# Changing a minibinder one side chain at a time

The target is a mitochondrial import inner membrane translocase subunit from Aconoidasida, possibly a single domain of it.

Target sequence: MSDTTAPQADLNTALNLLVLTMLNEQVKKVCFNKCFPSKFDDKLNKNEQICIAKCMDRMYEAHTILSQAVSEASKNITNSQQ

Starting binder: NKVSPERIREAAEEAFEEAQKIAEKLIKALKGKGINPLEVAEKILAVYSALIVLQYDDEEDAREASEILAEVIKEQV

Every structure and outcome here is a computed prediction, and none has been checked by experiment.

## Ile73 to Lys

Problem: The starting binder is our first reference. What happens if we change Ile73 to Lys in its third helix?

Solution: Predicted affinity is far lower. Ile73 nestles against the target's Leu66, Ala69 and Val70, whereas the lysine variant cannot be placed on the target with confidence. Pushing a charge into this nonpolar patch probably costs too much, so isoleucine stays.

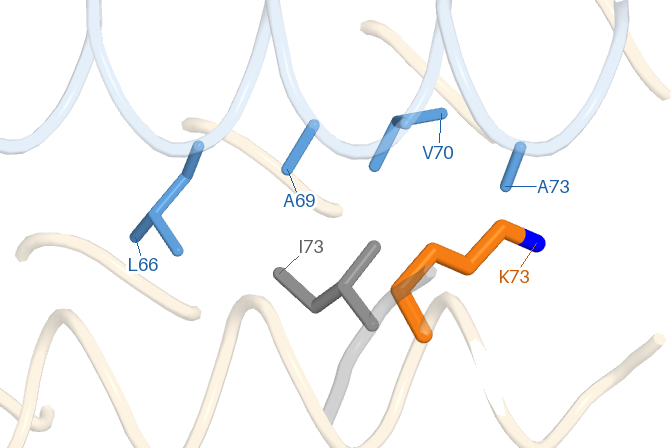
Ile73 to Lys, with the old side chain in gray, the new one in orange, and target Leu66, Ala69, Val70 and Ala73 in blue. These views use one predicted model apiece and draw its polar contacts as dashes; only those that persist from model to model count as bonds in the text.

## Leu69 to Ala

Problem: One turn earlier in the same helix, what does Leu69 to Ala do?

Solution: It lowers predicted affinity, and the reference stands. Leu69 rests against target Leu66, and with alanine the binding arrangement becomes uncertain. A lone methyl group is likely too short to fill the space that leucine leaves.

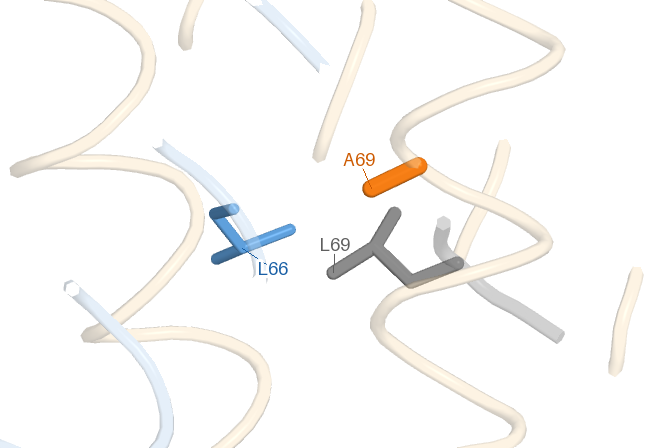
Leu69 to Ala, beside target Leu66.

## Ala62 to Lys

Problem: Still in the binder's third helix, how does Ala62 to Lys fare?

Solution: This round also gives lower predicted affinity, so alanine remains. Binder Ala62 only grazes target Arg58, and no dependable complex emerges with lysine. A long, positive side chain may crowd or repel that arginine.

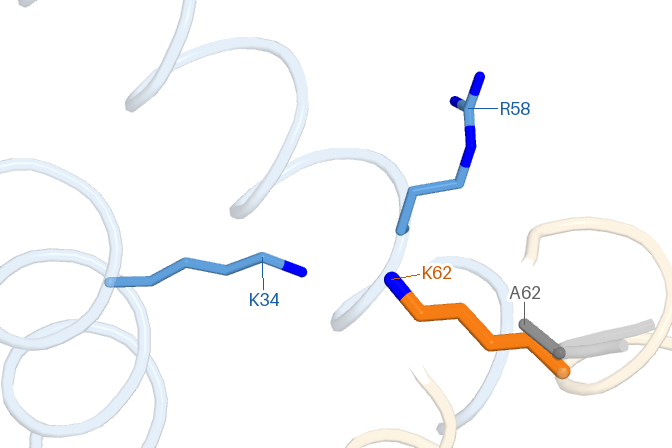
Binder Ala62 to Lys, near target Lys34 and Arg58.

## Leu54 to Tyr

Problem: Near the end of the binder's second helix, what should we expect from Leu54 to Tyr?

Solution: Predicted affinity is lower, and the change is dropped. Leucine touches the target's Val30, Arg58 and Met59, while its backbone hydrogen-bonds to Lys34. The tyrosine variant has no clear placement, perhaps because its rigid ring needs more room than the site offers.

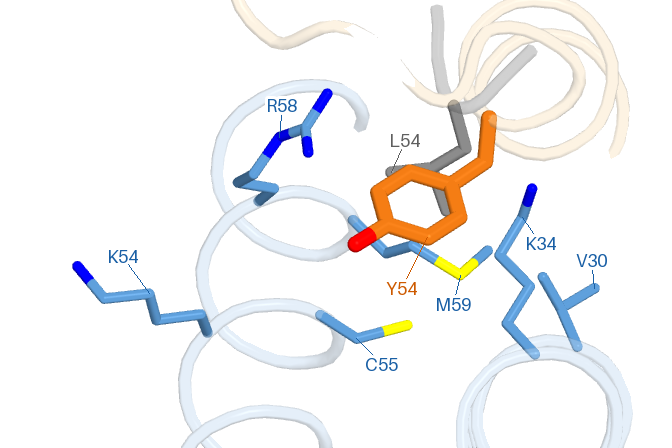
Leu54 to Tyr, among target residues including Val30, Lys34, Arg58 and Met59.

## Lys43 to Leu

Problem: Lys43 to Leu removes a charge from the second helix. Which way does the prediction move?

Solution: It moves toward lower affinity, so the reference keeps its lysine. Lys43 hydrogen-bonds to target Asn16 and leans on target Val19. Leucine's contacts cannot be read reliably, but its side chain is unable to form that hydrogen bond, which may account for the loss.

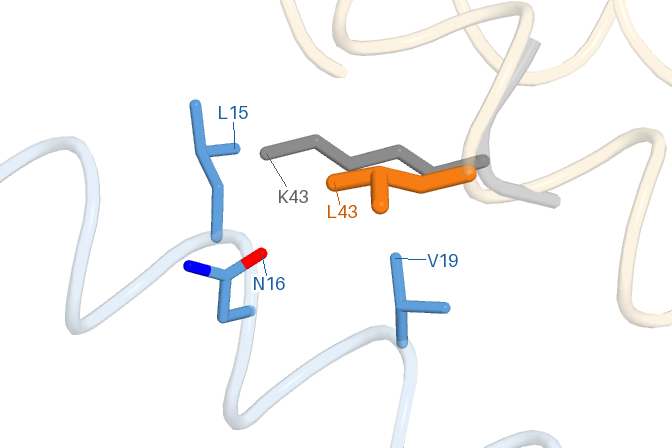
Lys43 to Leu, with target Leu15, Asn16 and Val19.

## Leu54 to Gly

Problem: What if the side chain at binder position 54 goes altogether, with Leu54 to Gly?

Solution: Predicted affinity is higher, and this variant becomes the reference. Glycine gives up leucine's contacts with target Val30, Arg58 and Met59, and binder Ala50 and Leu51 also lose touch with Met59. Yet the backbone hydrogen bond to target Lys34 survives, and binder Gln55 gains a backbone hydrogen bond to the same lysine. Together with the tyrosine result, this suggests that bulk here hinders a favorable approach of the backbone.

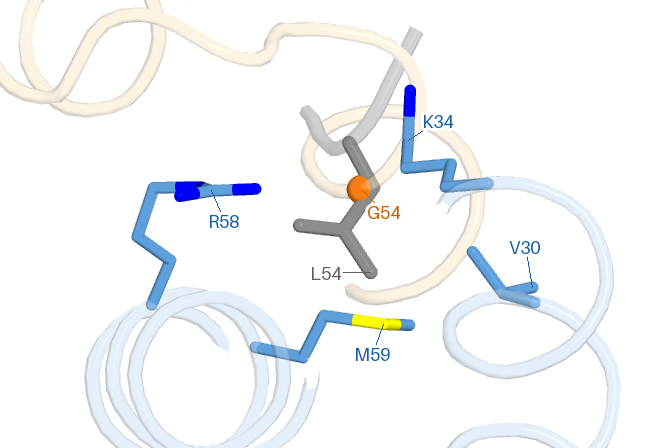
Leu54 to Gly, with target Val30, Lys34, Arg58 and Met59.

## Leu30 to Lys

Problem: With Gly54 in place, how does the binder respond to Leu30 to Lys in its first helix?

Solution: Predicted affinity is about the same, and the change is not carried forward. Leucine lies against target Leu15 and Leu18, while lysine meets target Leu11 instead. Its long carbon chain may supply enough nonpolar contact while its charged tip stays in water.

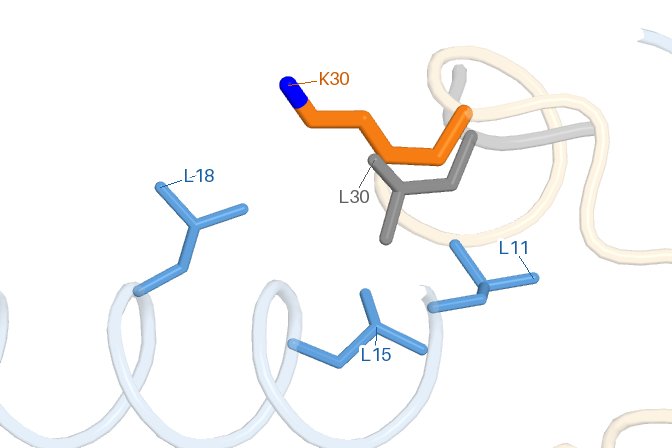
Leu30 to Lys, with target Leu11, Leu15 and Leu18.

## Gly32 to Ile

Problem: In the loop after the first helix, what comes of Gly32 to Ile?

Solution: There is little difference in predicted affinity, so glycine stays. Gly32 just brushes target Leu11, and isoleucine finds no consistent partner on the target. The added nonpolar surface seems to have nothing to bury itself against.

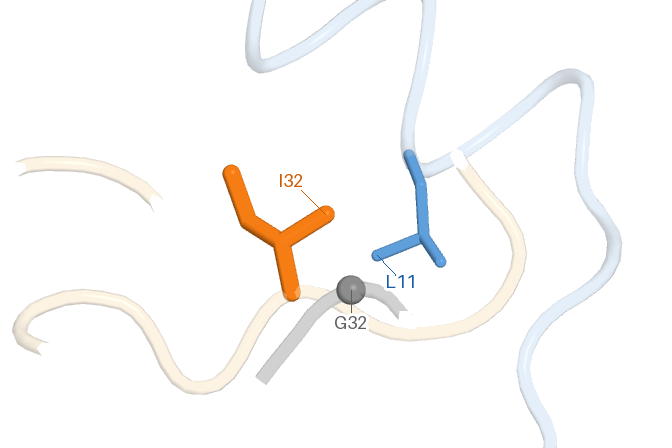
Gly32 to Ile, near target Leu11.

## Ala46 to Tyr

Problem: Midway along the second helix, what is the effect of Ala46 to Tyr?

Solution: The variant has far lower predicted affinity and is set aside. Ala46 sits against target Ser67, and with tyrosine no convincing complex is predicted. Alanine lets helices lie close together, so a large ring here plausibly wedges them apart.

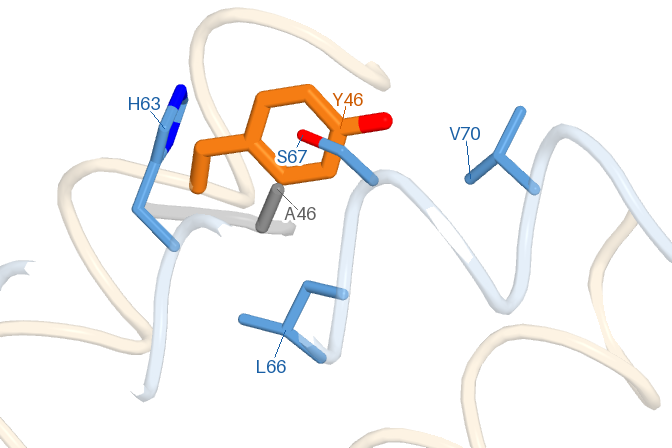
Ala46 to Tyr, with target His63, Leu66, Ser67 and Val70.

## Asp57 to Pro

Problem: How does Asp57 to Pro play out in the loop between the second and third helices?

Solution: Predicted affinity ends up far lower, and aspartate is retained. In the reference, Asp57 forms salt bridges with target Lys34 and Arg58, plus a backbone hydrogen bond to Arg58. The proline variant's position on the target is unresolved. Proline removes the negative charge, lacks a backbone NH and restricts the loop's shape, and any of these could contribute.

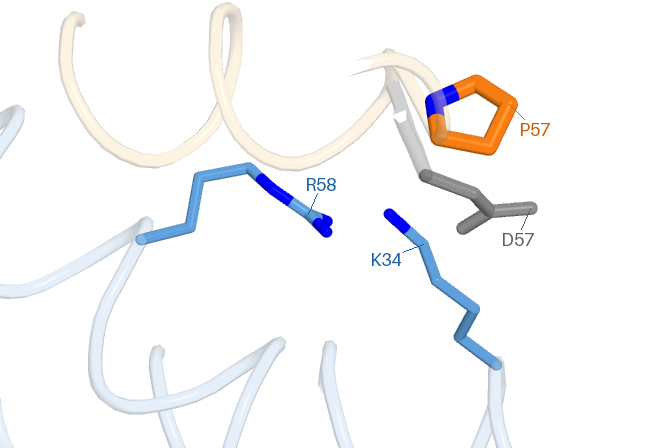
Asp57 to Pro, with target Lys34 and Arg58.

## Tyr48 to Leu

Problem: Back in the second helix, what follows from Tyr48 to Leu?

Solution: Higher predicted affinity follows, and Leu48 joins Gly54 in the reference. Tyrosine only skims target Met22, and leucine makes no persistent contact with the target. Elsewhere, binder Lys43 gains a packing contact with target Asn16. These contacts do not clearly explain the result, though leucine might help the binder's own helices settle together.

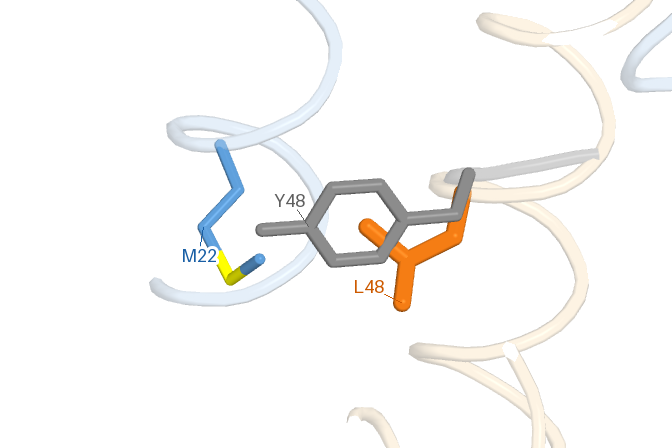
Tyr48 to Leu, near target Met22.

## Ser49 to Arg

Problem: At the next position along, what does Ser49 to Arg bring?

Solution: It brings much lower predicted affinity, leaving the reference as it is. The small serine fits against target Leu66, while the arginine variant yields no trustworthy placement. Arginine's length, its charge or both probably suit this nonpolar neighbor poorly.

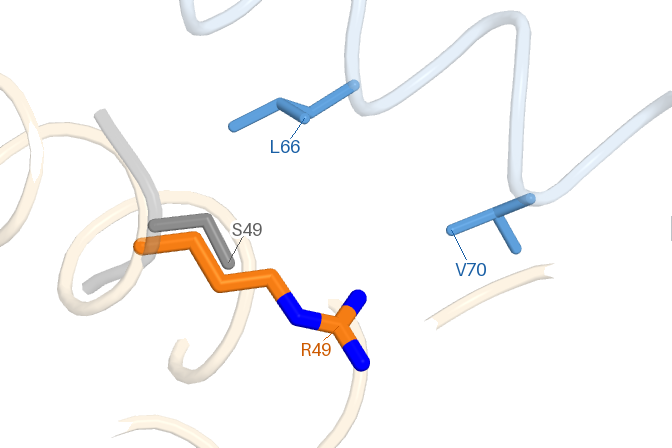
Ser49 to Arg, with target Leu66 and Val70.

## Glu42 to Leu

Problem: Glu42 to Leu takes a negative charge off the second helix. How does it compare with the reference?

Solution: Predicted affinity is higher, so Leu42 is carried forward. Glutamate touches target Val70 and hydrogen-bonds to target Ser74, and leucine keeps only the Val70 contact. Binder Leu38 and Glu39 now reach target Ile77, and binder Lys43 trades its packing against target Asn16 for a hydrogen bond. Meanwhile, binder Ala46 parts from target Ser67, and binder Leu69 from target Leu66. Leucine is likely the better partner for valine, although these wider shifts may also matter.

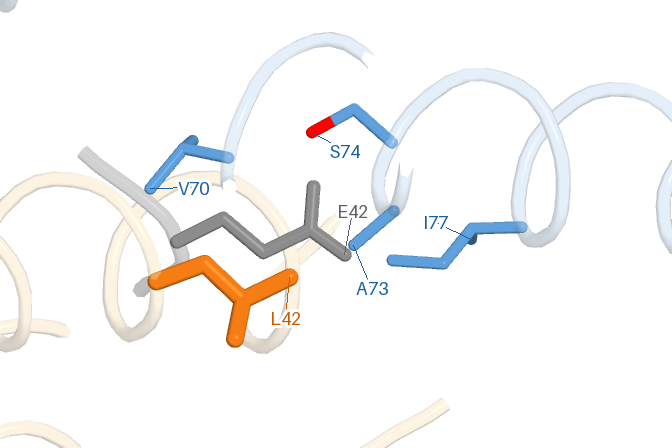
Glu42 to Leu, with target Val70, Ala73, Ser74 and Ile77.

## Lys74 to Leu

Problem: Near the end of the third helix, where does Lys74 to Leu leave us?

Solution: Predicted affinity is essentially unchanged, and lysine stays. Lys74 contacts target Ala69 and Glu72, forming a salt bridge with the latter. Leucine loses the bridge but keeps both neighbors and adds target Ala73, so the extra packing may offset the lost attraction.

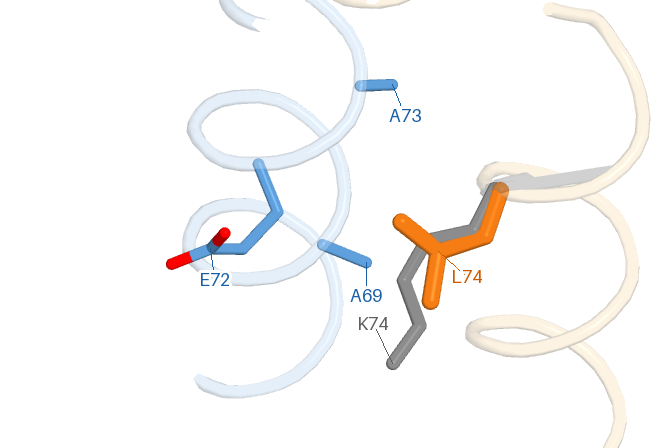
Lys74 to Leu, with target Ala69, Glu72 and Ala73.

## Glu39 to Lys

Problem: Early in the second helix, Glu39 to Lys reverses a charge. What is the result?

Solution: Predicted affinity holds roughly level, so the reference keeps glutamate. Both side chains touch target Ile77, and lysine also reaches target Ser74. Elsewhere, binder Glu59 no longer sits close to the like-charged target Glu61. These shifts look helpful, and the contacts leave the lack of a gain unexplained.

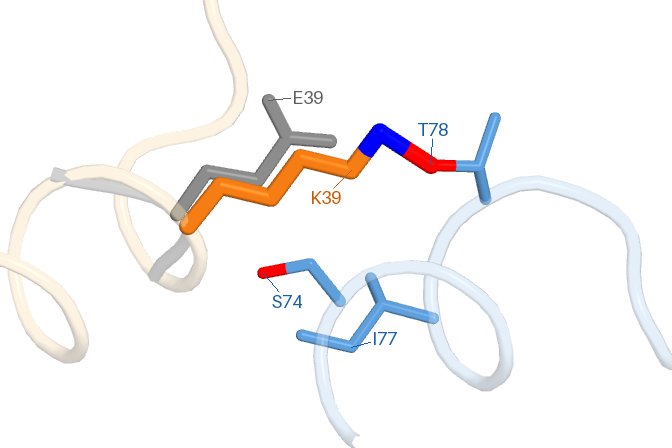
Glu39 to Lys, with target Ser74, Ile77 and Thr78.

## Tyr56 to Phe

Problem: In the loop after the second helix, what happens when Tyr56 to Phe removes a hydroxyl group?

Solution: This round leaves predicted affinity about where it is, and tyrosine remains. Either residue hydrogen-bonds to target Arg58 through the backbone, which presumably makes the hydroxyl dispensable.

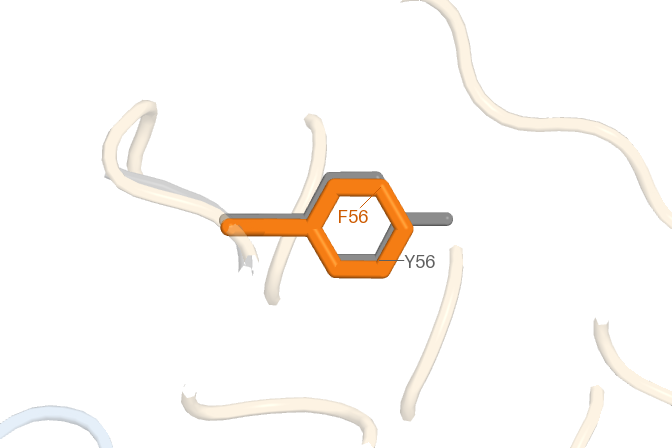
Tyr56 to Phe, with no target residue near enough to be shown.

## What this target wants from a binder

The best design combines Glu42 to Leu, Tyr48 to Leu and Leu54 to Gly. Its predicted affinity is far higher than the starting binder's, and its interface is modelled with confidence.

Final binder: NKVSPERIREAAEEAFEEAQKIAEKLIKALKGKGINPLEVALKILAVLSALIVGQYDDEEDAREASEILAEVIKEQV

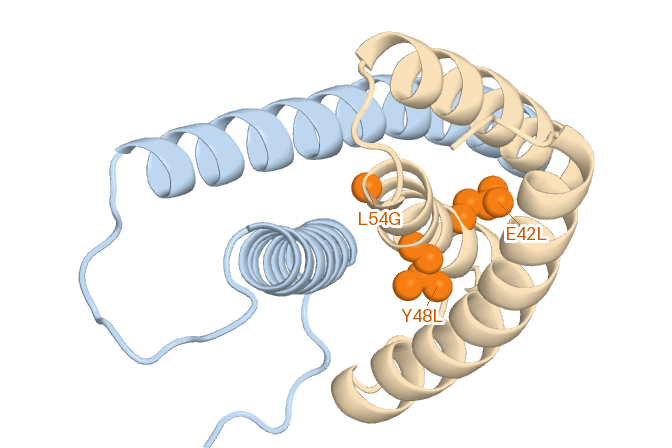
The final complex, with the target in pale blue, the binder in pale orange, and the side chains that differ from the start as orange spheres.

The predictions favor nonpolar side chains facing the target's Leu66, Ala69 and Val70, notably binder Ile73 and Leu42. Leucine also outranks alanine at binder position 69, although its target contact is absent from the final complex. Binder Val47 meets target Met22 and Leu23, and binder Leu26, Leu30, Ile35 and Val40 gather around target Leu15. Of these, only position 30 is varied, and it tolerates lysine.

The favored polar groups have specific partners: binder Asp57 pairs with target Lys34 and Arg58, and binder Lys43 hydrogen-bonds to target Asn16. Small residues are preferred at binder positions 46, 49 and 54, where the chains appear to need a close approach. At position 48, leucine is preferred to tyrosine despite making no consistent target contact.

On the binder, the predictions argue against tyrosine at 46 or 54, long positive side chains at 49, 62 or 73, leucine at 43 and proline at 57. The changes tried at 32, 39, 56 and 74 matter little, so an added contact alone is no promise of higher predicted affinity.